Interviewer: Which surface does the binder cover on this target, a TlpA family protein disulfide reductase from Actinomycetes?

Designer: It covers a proline-bearing helix start, the loops around it, and nearby helix and strand residues. All structures and binding changes here are computed, and none is confirmed by measurement.

Interviewer: The target sequence is: MRKLAMLLLLPLLAACNSAIQGTEYSGGDANYVLWPASERAEPVEATGTTFDGDEINLADLRGEVIVINTWYAACPPCRAEAADLNAIAEDYADEITVIGVNTRDNRAAAEAFERSFETPYESIEGRNGAFIAGLEGAVPLQAVPTTLILDAEGRPAARYIGQIDPQIVRGMIDDTL

The starting minibinder, with 67 residues, is: QEEREFLEEQLEEMQENYEELQELYEEARNGGETPFAKMFESPEQFRNYIEQYRDAMEEFEEELEEQ

The two are predicted to dock like this:
């Protein structure tokens, strides 16, 4: 009976820790993690320029929940998720700011993608390095797309690697608001 | 016509990137610790990422060929 008592403790730990549930649920079939507020890393610092010439500094956006999405035009899962990500951006327009980070395209290729999908948010021209360098440690820059959710203090609250499941990402946003 | 040629060039790039991902995965499976593999919590997450990539690329290719 001593071995049965130890086994019962293990399931209780997994069941009782809903606040860290996302970190354990990033394994298996889906590539995502949620960080409870007590476990979040330091705020992300990055500055860059959009394809339209606007400067974005993440430190200026504290007080807002920020969704960062890395992408490039010749990225199959980026194309596959575009409609779902655009719907999220539109549905949460009053609650979040979505910032695309184009990791390797010139303006012409990036703008062709944006026209094709009617992208409702702006993207950083990331191939010139500065904004991308600020994402080091928070985003696996070779694993595109990656969706990173920053809380109002700029800390990584959730990260989804690969083509999103839109219901999961909506839940991540709701948990961070 | 020009848009189709552009999309075909993107498909070729997608296929090349897929081959690179497979090489990184095989290196990780053979005991290599690449920085890319460390960004996944498990080999299963890395494999799932590669499978998502392949499936999306094949669907894009099929749609392009049906036009």
């Amino acid at each position: 009976m001593r071995k049965l008592a130890m086994l019962l403790l293990l399931p209780l730990l997994a069941a009782c820790n809903s606040a860290i549930q996302g970190t354990e649920y990033s394994g298996g079939d889906a590539n995502y993690v949620l960080w409870p507020a007590s476990e979040r890393a330091e705020p992300v610092e990055a500055t860059g320029t959009t394809f339209d010439g606007d400067e974005i500094n993440l430190a200026d956006l504290r007080g807002e929940v920020i969704v960062i999405n890395t992408w490039y035009a010749a990225c199959p899962p980026c194309r596959a998720e575009a409609a779902d990500l655009n719907a999220i951006a539109e549905d949460y327009a009053d609650e979040i700011t979505v910032i695309g980070v184009n990791t390797r395209d010139n303006r012409a290729a990036a703008e062709a993608f944006e026209r094709s999908f009617e992208t409702p948010y702006e993207s950083i021209e990331g191939r010139n390095g500065a904004f991308i360098a600020g994402l080091e440690g928070a985003v696996p820059l070779q694993a595109v797309p990656t969706t990173l959710i920053l809380d109002a203090e700029g800390r990584p609250a959730a990260r989804y690697i690969g083509q999103i499941d839109p219901q999961i990402v909506r839940g991540m946003i709701d948990d961070t608001l | 016509q020009e848009e189709r040629e552009f999309l075909e060039e993107q498909l070729e790039e997608m296929q090349e990137n897929y081959e690179e991902l497979q090489e990184l995965y095989e290196e990780a499976r053979n005991g290599g610790e690449t920085p890319f593999a460390k960004m996944f919590e498990s080999p299963e997450q890395f494999r799932n990422y590669i499978e998502q990539y392949r499936d999306a690329m094949e669907e894009f290719e099929e749609e392009l060929e049906e036009q």

The first mutant changes the binder's alanine 56 to histidine. In helix 3, that alanine rests on the target's Pro76 and Pro77. What is the expected effect?

Designer: It is expected to diminish binding sharply. No reliable bound arrangement emerges, but a ring is probably too bulky here.

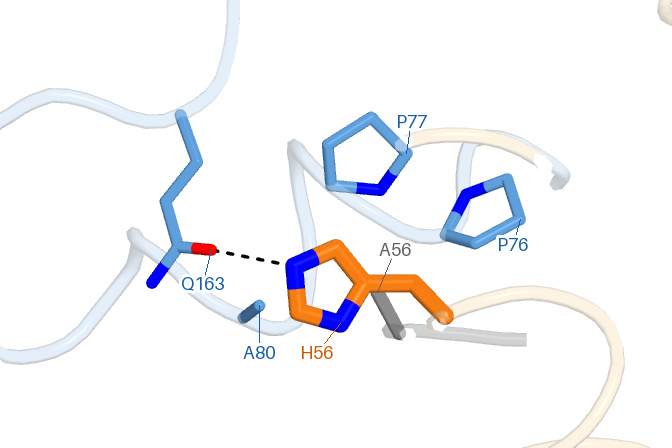
Alanine 56 to histidine near Pro76 and Pro77, with the old side chain gray, the new one orange and target residues blue. The close-ups each come from a single predicted structure, whose polar contacts are dashed; only those that persist from model to model count as bonds in the text.

Interviewer: Tyr53, in the same helix, lies against the same prolines. Does tyrosine 53 to tryptophan help, or is it a liability?

Designer: It greatly improves predicted binding and becomes the running best. Tryptophan keeps both prolines and adds the target's Cys75, so its broader ring likely covers more nonpolar surface.

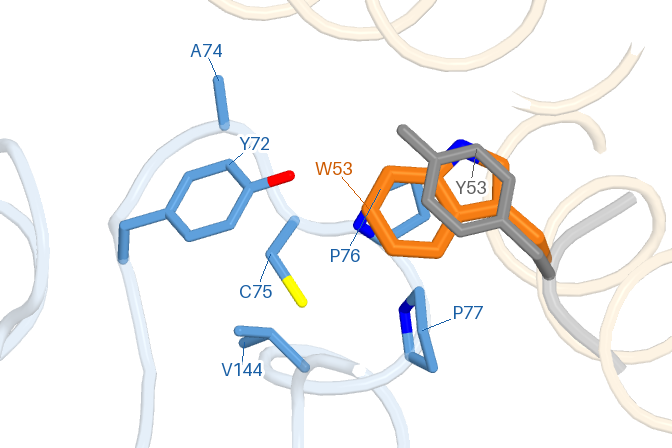
Tyrosine 53 to tryptophan, with the target's Cys75, Pro76 and Pro77.

Interviewer: Further along, Phe60 leans on the target's Arg79. Is phenylalanine 60 to methionine an improvement on the running best?

Designer: No, a predicted step backward. Methionine still touches Arg79, but a flexible chain may suit arginine less than an aromatic face does.

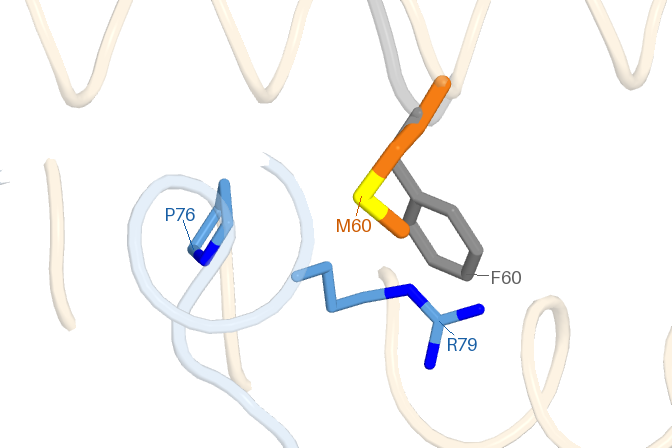
Phenylalanine 60 to methionine, with the target's Pro76 and Arg79.

Interviewer: What is your estimate for alanine 56 to tryptophan, back at the target's proline pair?

Designer: It weakens binding severely, by this estimate. The model finds no convincing placement for the binder, which again suggests crowding.

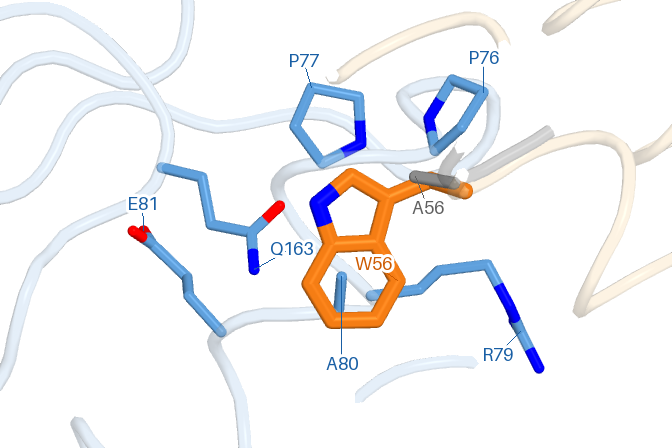
Alanine 56 to tryptophan, laid onto the earlier design's pose, near the target's Pro76, Pro77 and Ala80.

Interviewer: One mutant combines arginine 47 to tyrosine, alanine 56 to serine and phenylalanine 60 to tyrosine. Arg47 has no lasting target contact, while the others touch the prolines and Arg79 respectively. What do you expect?

Designer: Diminished binding is expected. Tyr47 stays off the target and the other two keep their partners, so the contacts don't explain it, and no single swap can be blamed.

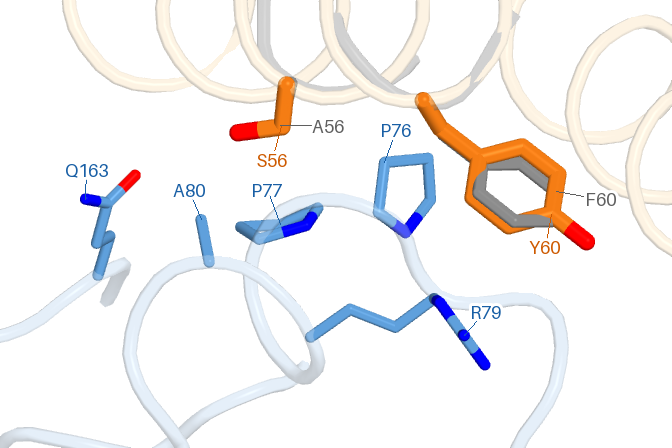
Alanine 56 to serine and phenylalanine 60 to tyrosine, with the target's Pro76, Pro77 and Arg79.

Interviewer: Is phenylalanine 60 to glutamate, facing the target's Arg79, a help or a liability?

Designer: Neither; it's neutral in the prediction, and we keep phenylalanine. Glutamate lies against Arg79 and forms a salt bridge with it, perhaps making up for the lost ring as methionine cannot.

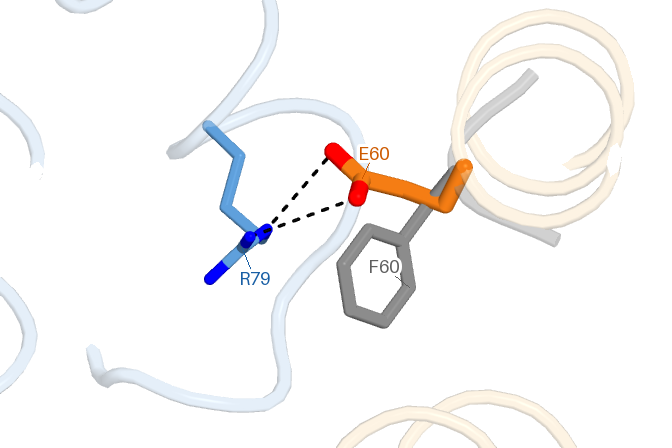
Phenylalanine 60 to glutamate, with the target's Arg79.

Interviewer: In helix 2, Phe36 covers the target's Gln142 and Ala143. Does phenylalanine 36 to proline beat the running best?

Designer: No, it's predicted to fall behind. Proline retains Gln142 but loses Ala143. It probably reaches less far, and it may also disturb the helix.

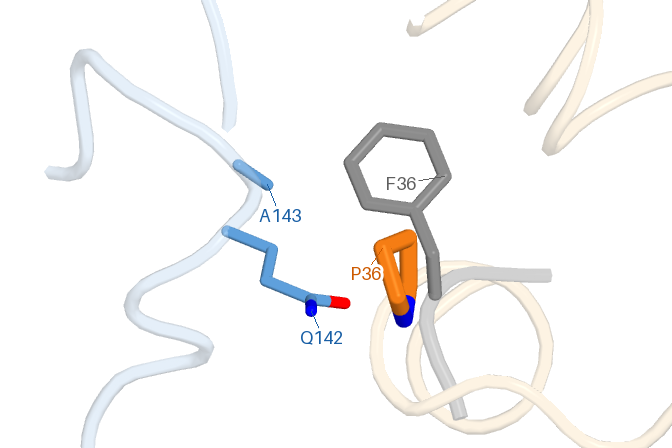
Phenylalanine 36 to proline, with the target's Gln142 and Ala143.

Interviewer: In helix 1, Glu13 now touches the target's Ala74. Would glutamate 13 to lysine strengthen, weaken or preserve binding?

Designer: It preserves binding, by this estimate, and glutamate stays. Lysine also touches Ala74, a contact that presumably depends on the side chain's carbons more than its charge.

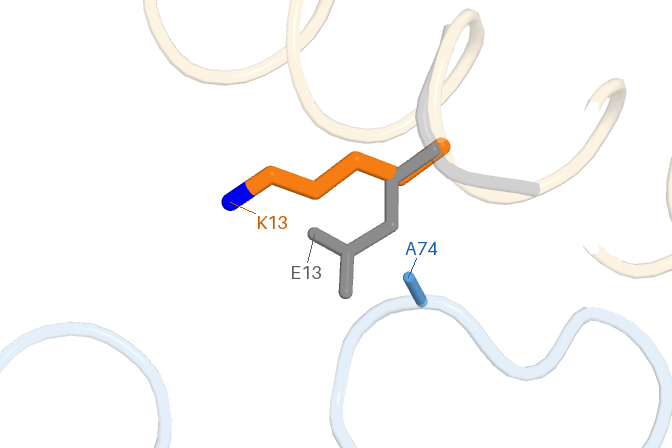
Glutamate 13 to lysine, with the target's Ala74.

Interviewer: A turn along, Asn17 hydrogen-bonds to the backbone of the target's Ala74. What should asparagine 17 to aspartate do?

Designer: It is expected to enhance binding, and this mutant becomes the running best. Aspartate hydrogen-bonds to the target's Tyr72 and forms a salt bridge with Arg104, as the binder's Glu13 now does too. Matching that arginine's positive charge likely explains the gain.

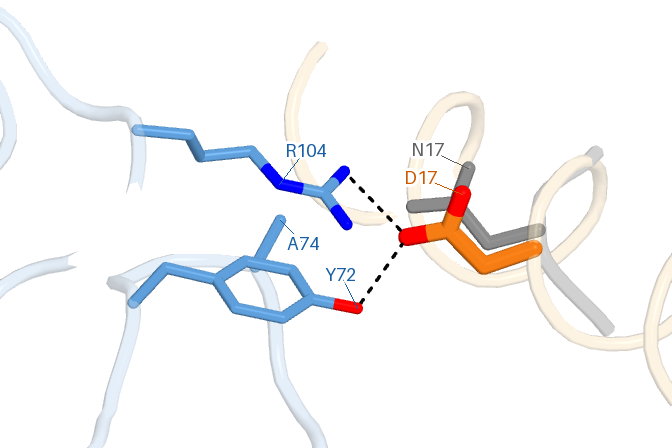
Asparagine 17 to aspartate, with the old binder laid onto the new pose, beside the target's Tyr72, Ala74 and Arg104.

Interviewer: Early in helix 1, Phe6 sits on the target's Ala109 and Ala112. Does phenylalanine 6 to tyrosine help or hurt?

Designer: Neither, according to the prediction, so it isn't kept. Tyrosine only grazes those alanines and Ala73, suggesting that this spot tolerates a looser fit.

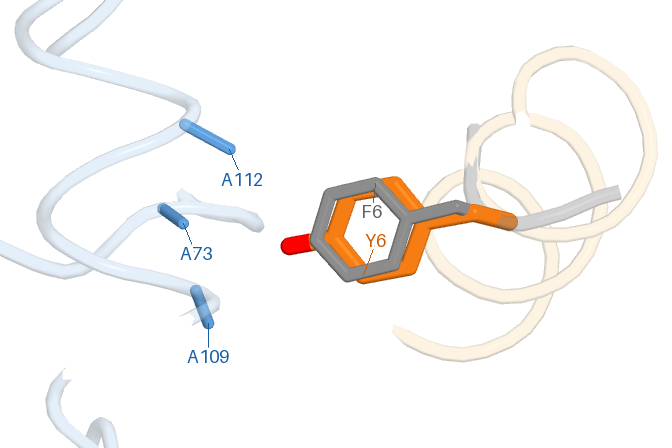
Phenylalanine 6 to tyrosine, with the target's Ala73, Ala109 and Ala112.

Interviewer: Met39, in helix 2, touches the target's Pro140 and Ala143, and its backbone hydrogen-bonds to Asn31. Is methionine 39 to glutamine an improvement?

Designer: No, it's predicted to be roughly equal, and the running best stands. Glutamine gives up Ala143 but keeps Pro140 and the backbone bond, which appears to be enough.

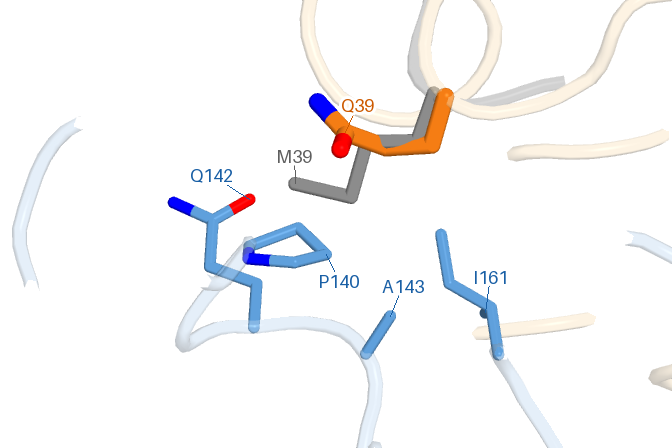
Methionine 39 to glutamine, with the target's Pro140 and Ala143.

Interviewer: That swap returns alongside glutamine 10 to isoleucine and phenylalanine 36 to isoleucine. Gln10, in helix 1, touches the target's Ala73 and Ala74, and Phe36 covers Gln142 and Ala143. Your estimate?

Designer: Stronger binding, by this estimate, and all three swaps enter the running best. Both isoleucines keep their predecessors' partners, Gln39 behaves as before, and the binder's Phe40 gains contact with the target's Ile161. Branched nonpolar side chains may suit these alanine-bearing patches. The swap at 39 is neutral alone, but neither isoleucine can be credited separately.

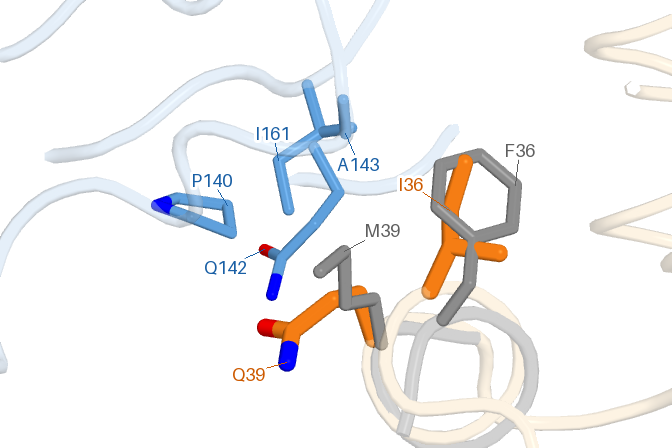
Methionine 39 to glutamine and phenylalanine 36 to isoleucine, with the target's Pro140, Gln142, Ala143 and Ile161.

Interviewer: Ala56 still rests on the target's prolines. What is the expected effect of alanine 56 to arginine?

Designer: Binding is expected to drop steeply. Arginine keeps the prolines, reaches the target's Ala80 and hydrogen-bonds to Gln163, yet these additions apparently cannot pay for its bulk.

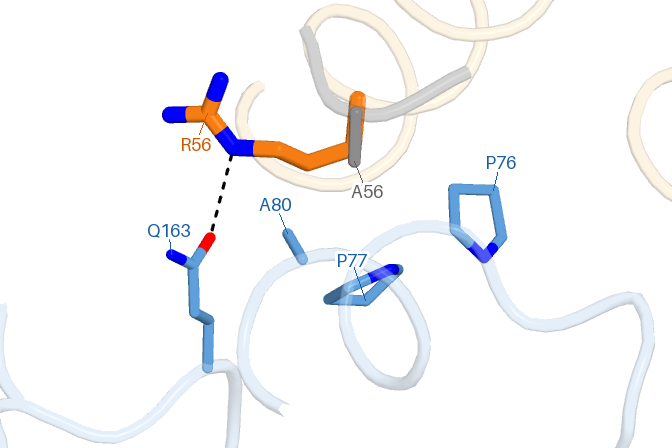
Alanine 56 to arginine, with the target's Pro76, Pro77, Ala80 and Gln163.

Interviewer: Consider phenylalanine 6 to tyrosine, glutamine 15 to lysine and glutamine 52 to asparagine together. Phe6 touches the target's Ala109 and Ala112, Gln15 has no regular partner, and Gln52 lies against Gln163, hydrogen-bonding to its backbone. Help or liability?

Designer: The set is neutral in the prediction and isn't adopted. Tyr6 retains only Ala112, Lys15 stays clear of the target, and Asn52 hydrogen-bonds to Gln163. A shorter amide may suffice there, though the swaps could offset one another.

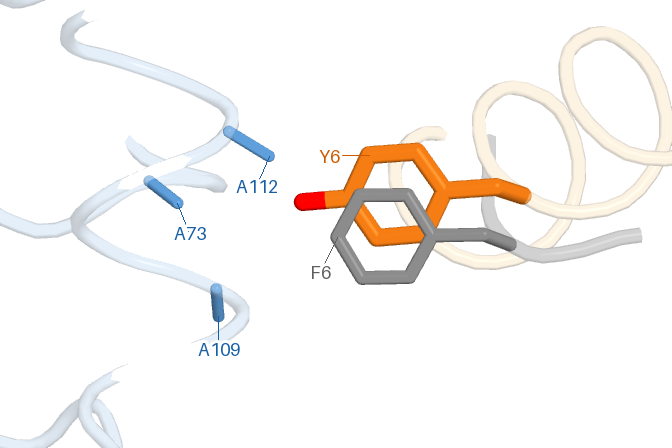
Phenylalanine 6 to tyrosine, with the target's Ala73, Ala109 and Ala112.

Interviewer: Does alanine 56 to glycine, over the target's Pro76 and Pro77, improve on the running best?

Designer: No, the two are predicted to be about level, so alanine remains. Glycine only brushes Pro76, which suggests that staying small matters more here than making contact.

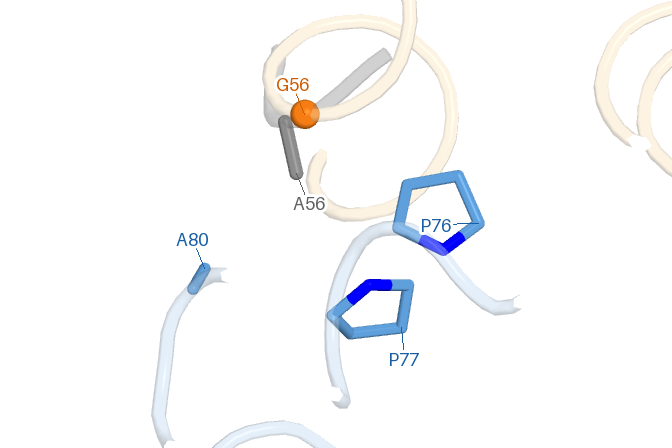
Alanine 56 to glycine, with the target's Pro76, Pro77 and Ala80.

Interviewer: Another mutant has glutamate 13 to leucine, glutamine 45 to glutamate and phenylalanine 60 to tyrosine. Glu13 touches the target's Ala74 and pairs with Arg104. Gln45, in helix 3, touches Asp29 and Asn31 and hydrogen-bonds to the Ala30 backbone. Phe60 meets Arg79. What's your estimate?

Designer: It weakens binding greatly, by this estimate. Leu13 keeps Ala74 but loses the salt bridge, Glu45 hardly reaches Asn31, and Tyr60 stays on Arg79. Repulsion between Glu45 and the target's Asp29 may contribute, but the swaps' effects can't be separated.

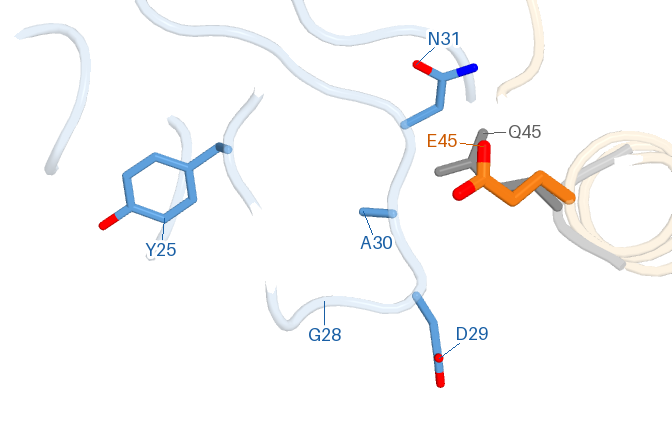
Glutamine 45 to glutamate, with the target's Asp29, Ala30 and Asn31.

Interviewer: What do you expect from aspartate 17 to glutamine, glutamate 41 to methionine and alanine 56 to tryptophan? Asp17 bonds with the target's Tyr72 and Arg104, Glu41 touches Tyr25 from a loop, and Ala56 meets the prolines.

Designer: Much weaker binding is expected. The binder shifts, and both Gln17 and Glu13 lack salt bridges to Arg104, though Gln17 hydrogen-bonds to it. Met41 moves to the target's Ile161, and Trp56 meets Pro76, Ala80 and Gln163. Tryptophan's poor showing alone makes it a suspect, though the other swaps may add to the loss.

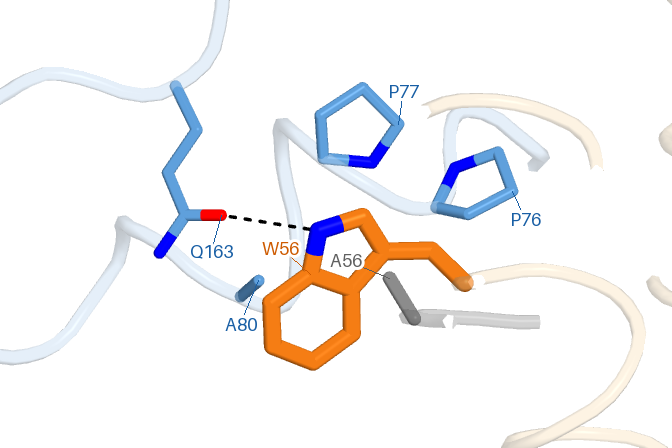
Alanine 56 to tryptophan, with the target's Pro76, Pro77, Ala80 and Gln163.

Interviewer: In the loop before helix 3, Phe40 lies on the target's Ile161. Is phenylalanine 40 to tryptophan helpful or a liability?

Designer: It's a predicted liability. Tryptophan keeps Ile161 and reaches the target's Asn31, but the binder's Gln45 loses its Asn31 contact, and Glu41 comes near the target's like-charged Glu24. The larger ring may be displacing its neighbours.

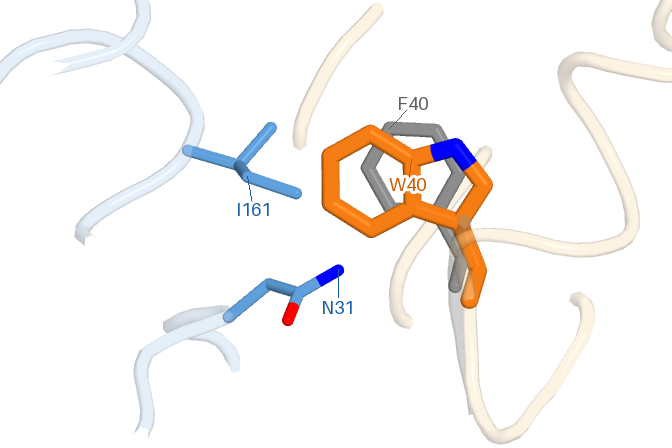
Phenylalanine 40 to tryptophan, with the target's Asn31 and Ile161.

Interviewer: Which design is best overall?

Designer: The one carrying Ile10, Asp17, Ile36, Gln39 and Trp53. It is predicted to bind far better than the start, with a confidently modelled interface.

Its sequence is: QEEREFLEEILEEMQEDYEELQELYEEARNGGETPIAKQFESPEQFRNYIEQWRDAMEEFEEELEEQ

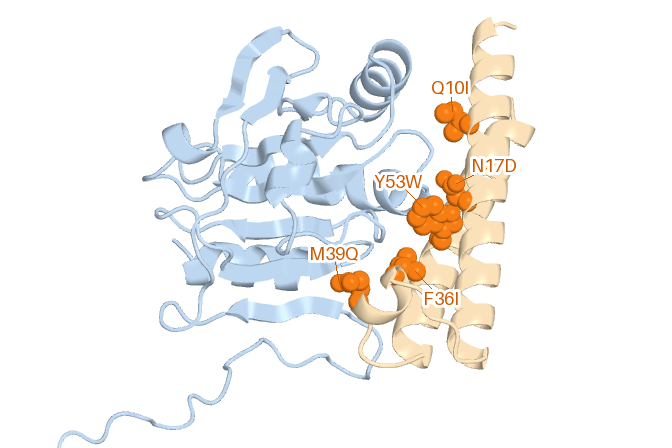
The whole final complex, with the target pale blue, the binder pale orange and side chains that differ from the start as orange spheres.

Interviewer: So what does this target want from a binder?

Designer: The predictions favor a broad aromatic at binder position 53, covering the target's Tyr72, Cys75, Pro76 and Pro77, with alanine or glycine beside it at 56. They favor aspartate at 17 for the target's Arg104, joined by Glu13, and either phenylalanine or glutamate at 60 for Arg79.

Isoleucines at binder positions 10 and 36 are favored as part of a set, and Phe40 suits the target's Ile161. The binder's Gln45, Tyr49 and Gln52 supply hydrogen bonds to the target's backbone, while positions 6 and 39 tolerate conservative swaps.

Above all, the predictions argue against bulk at 56. They also disfavor proline at 36, tryptophan at 40, methionine at 60 and, less certainly, a negative charge at 45 beside the target's Asp29.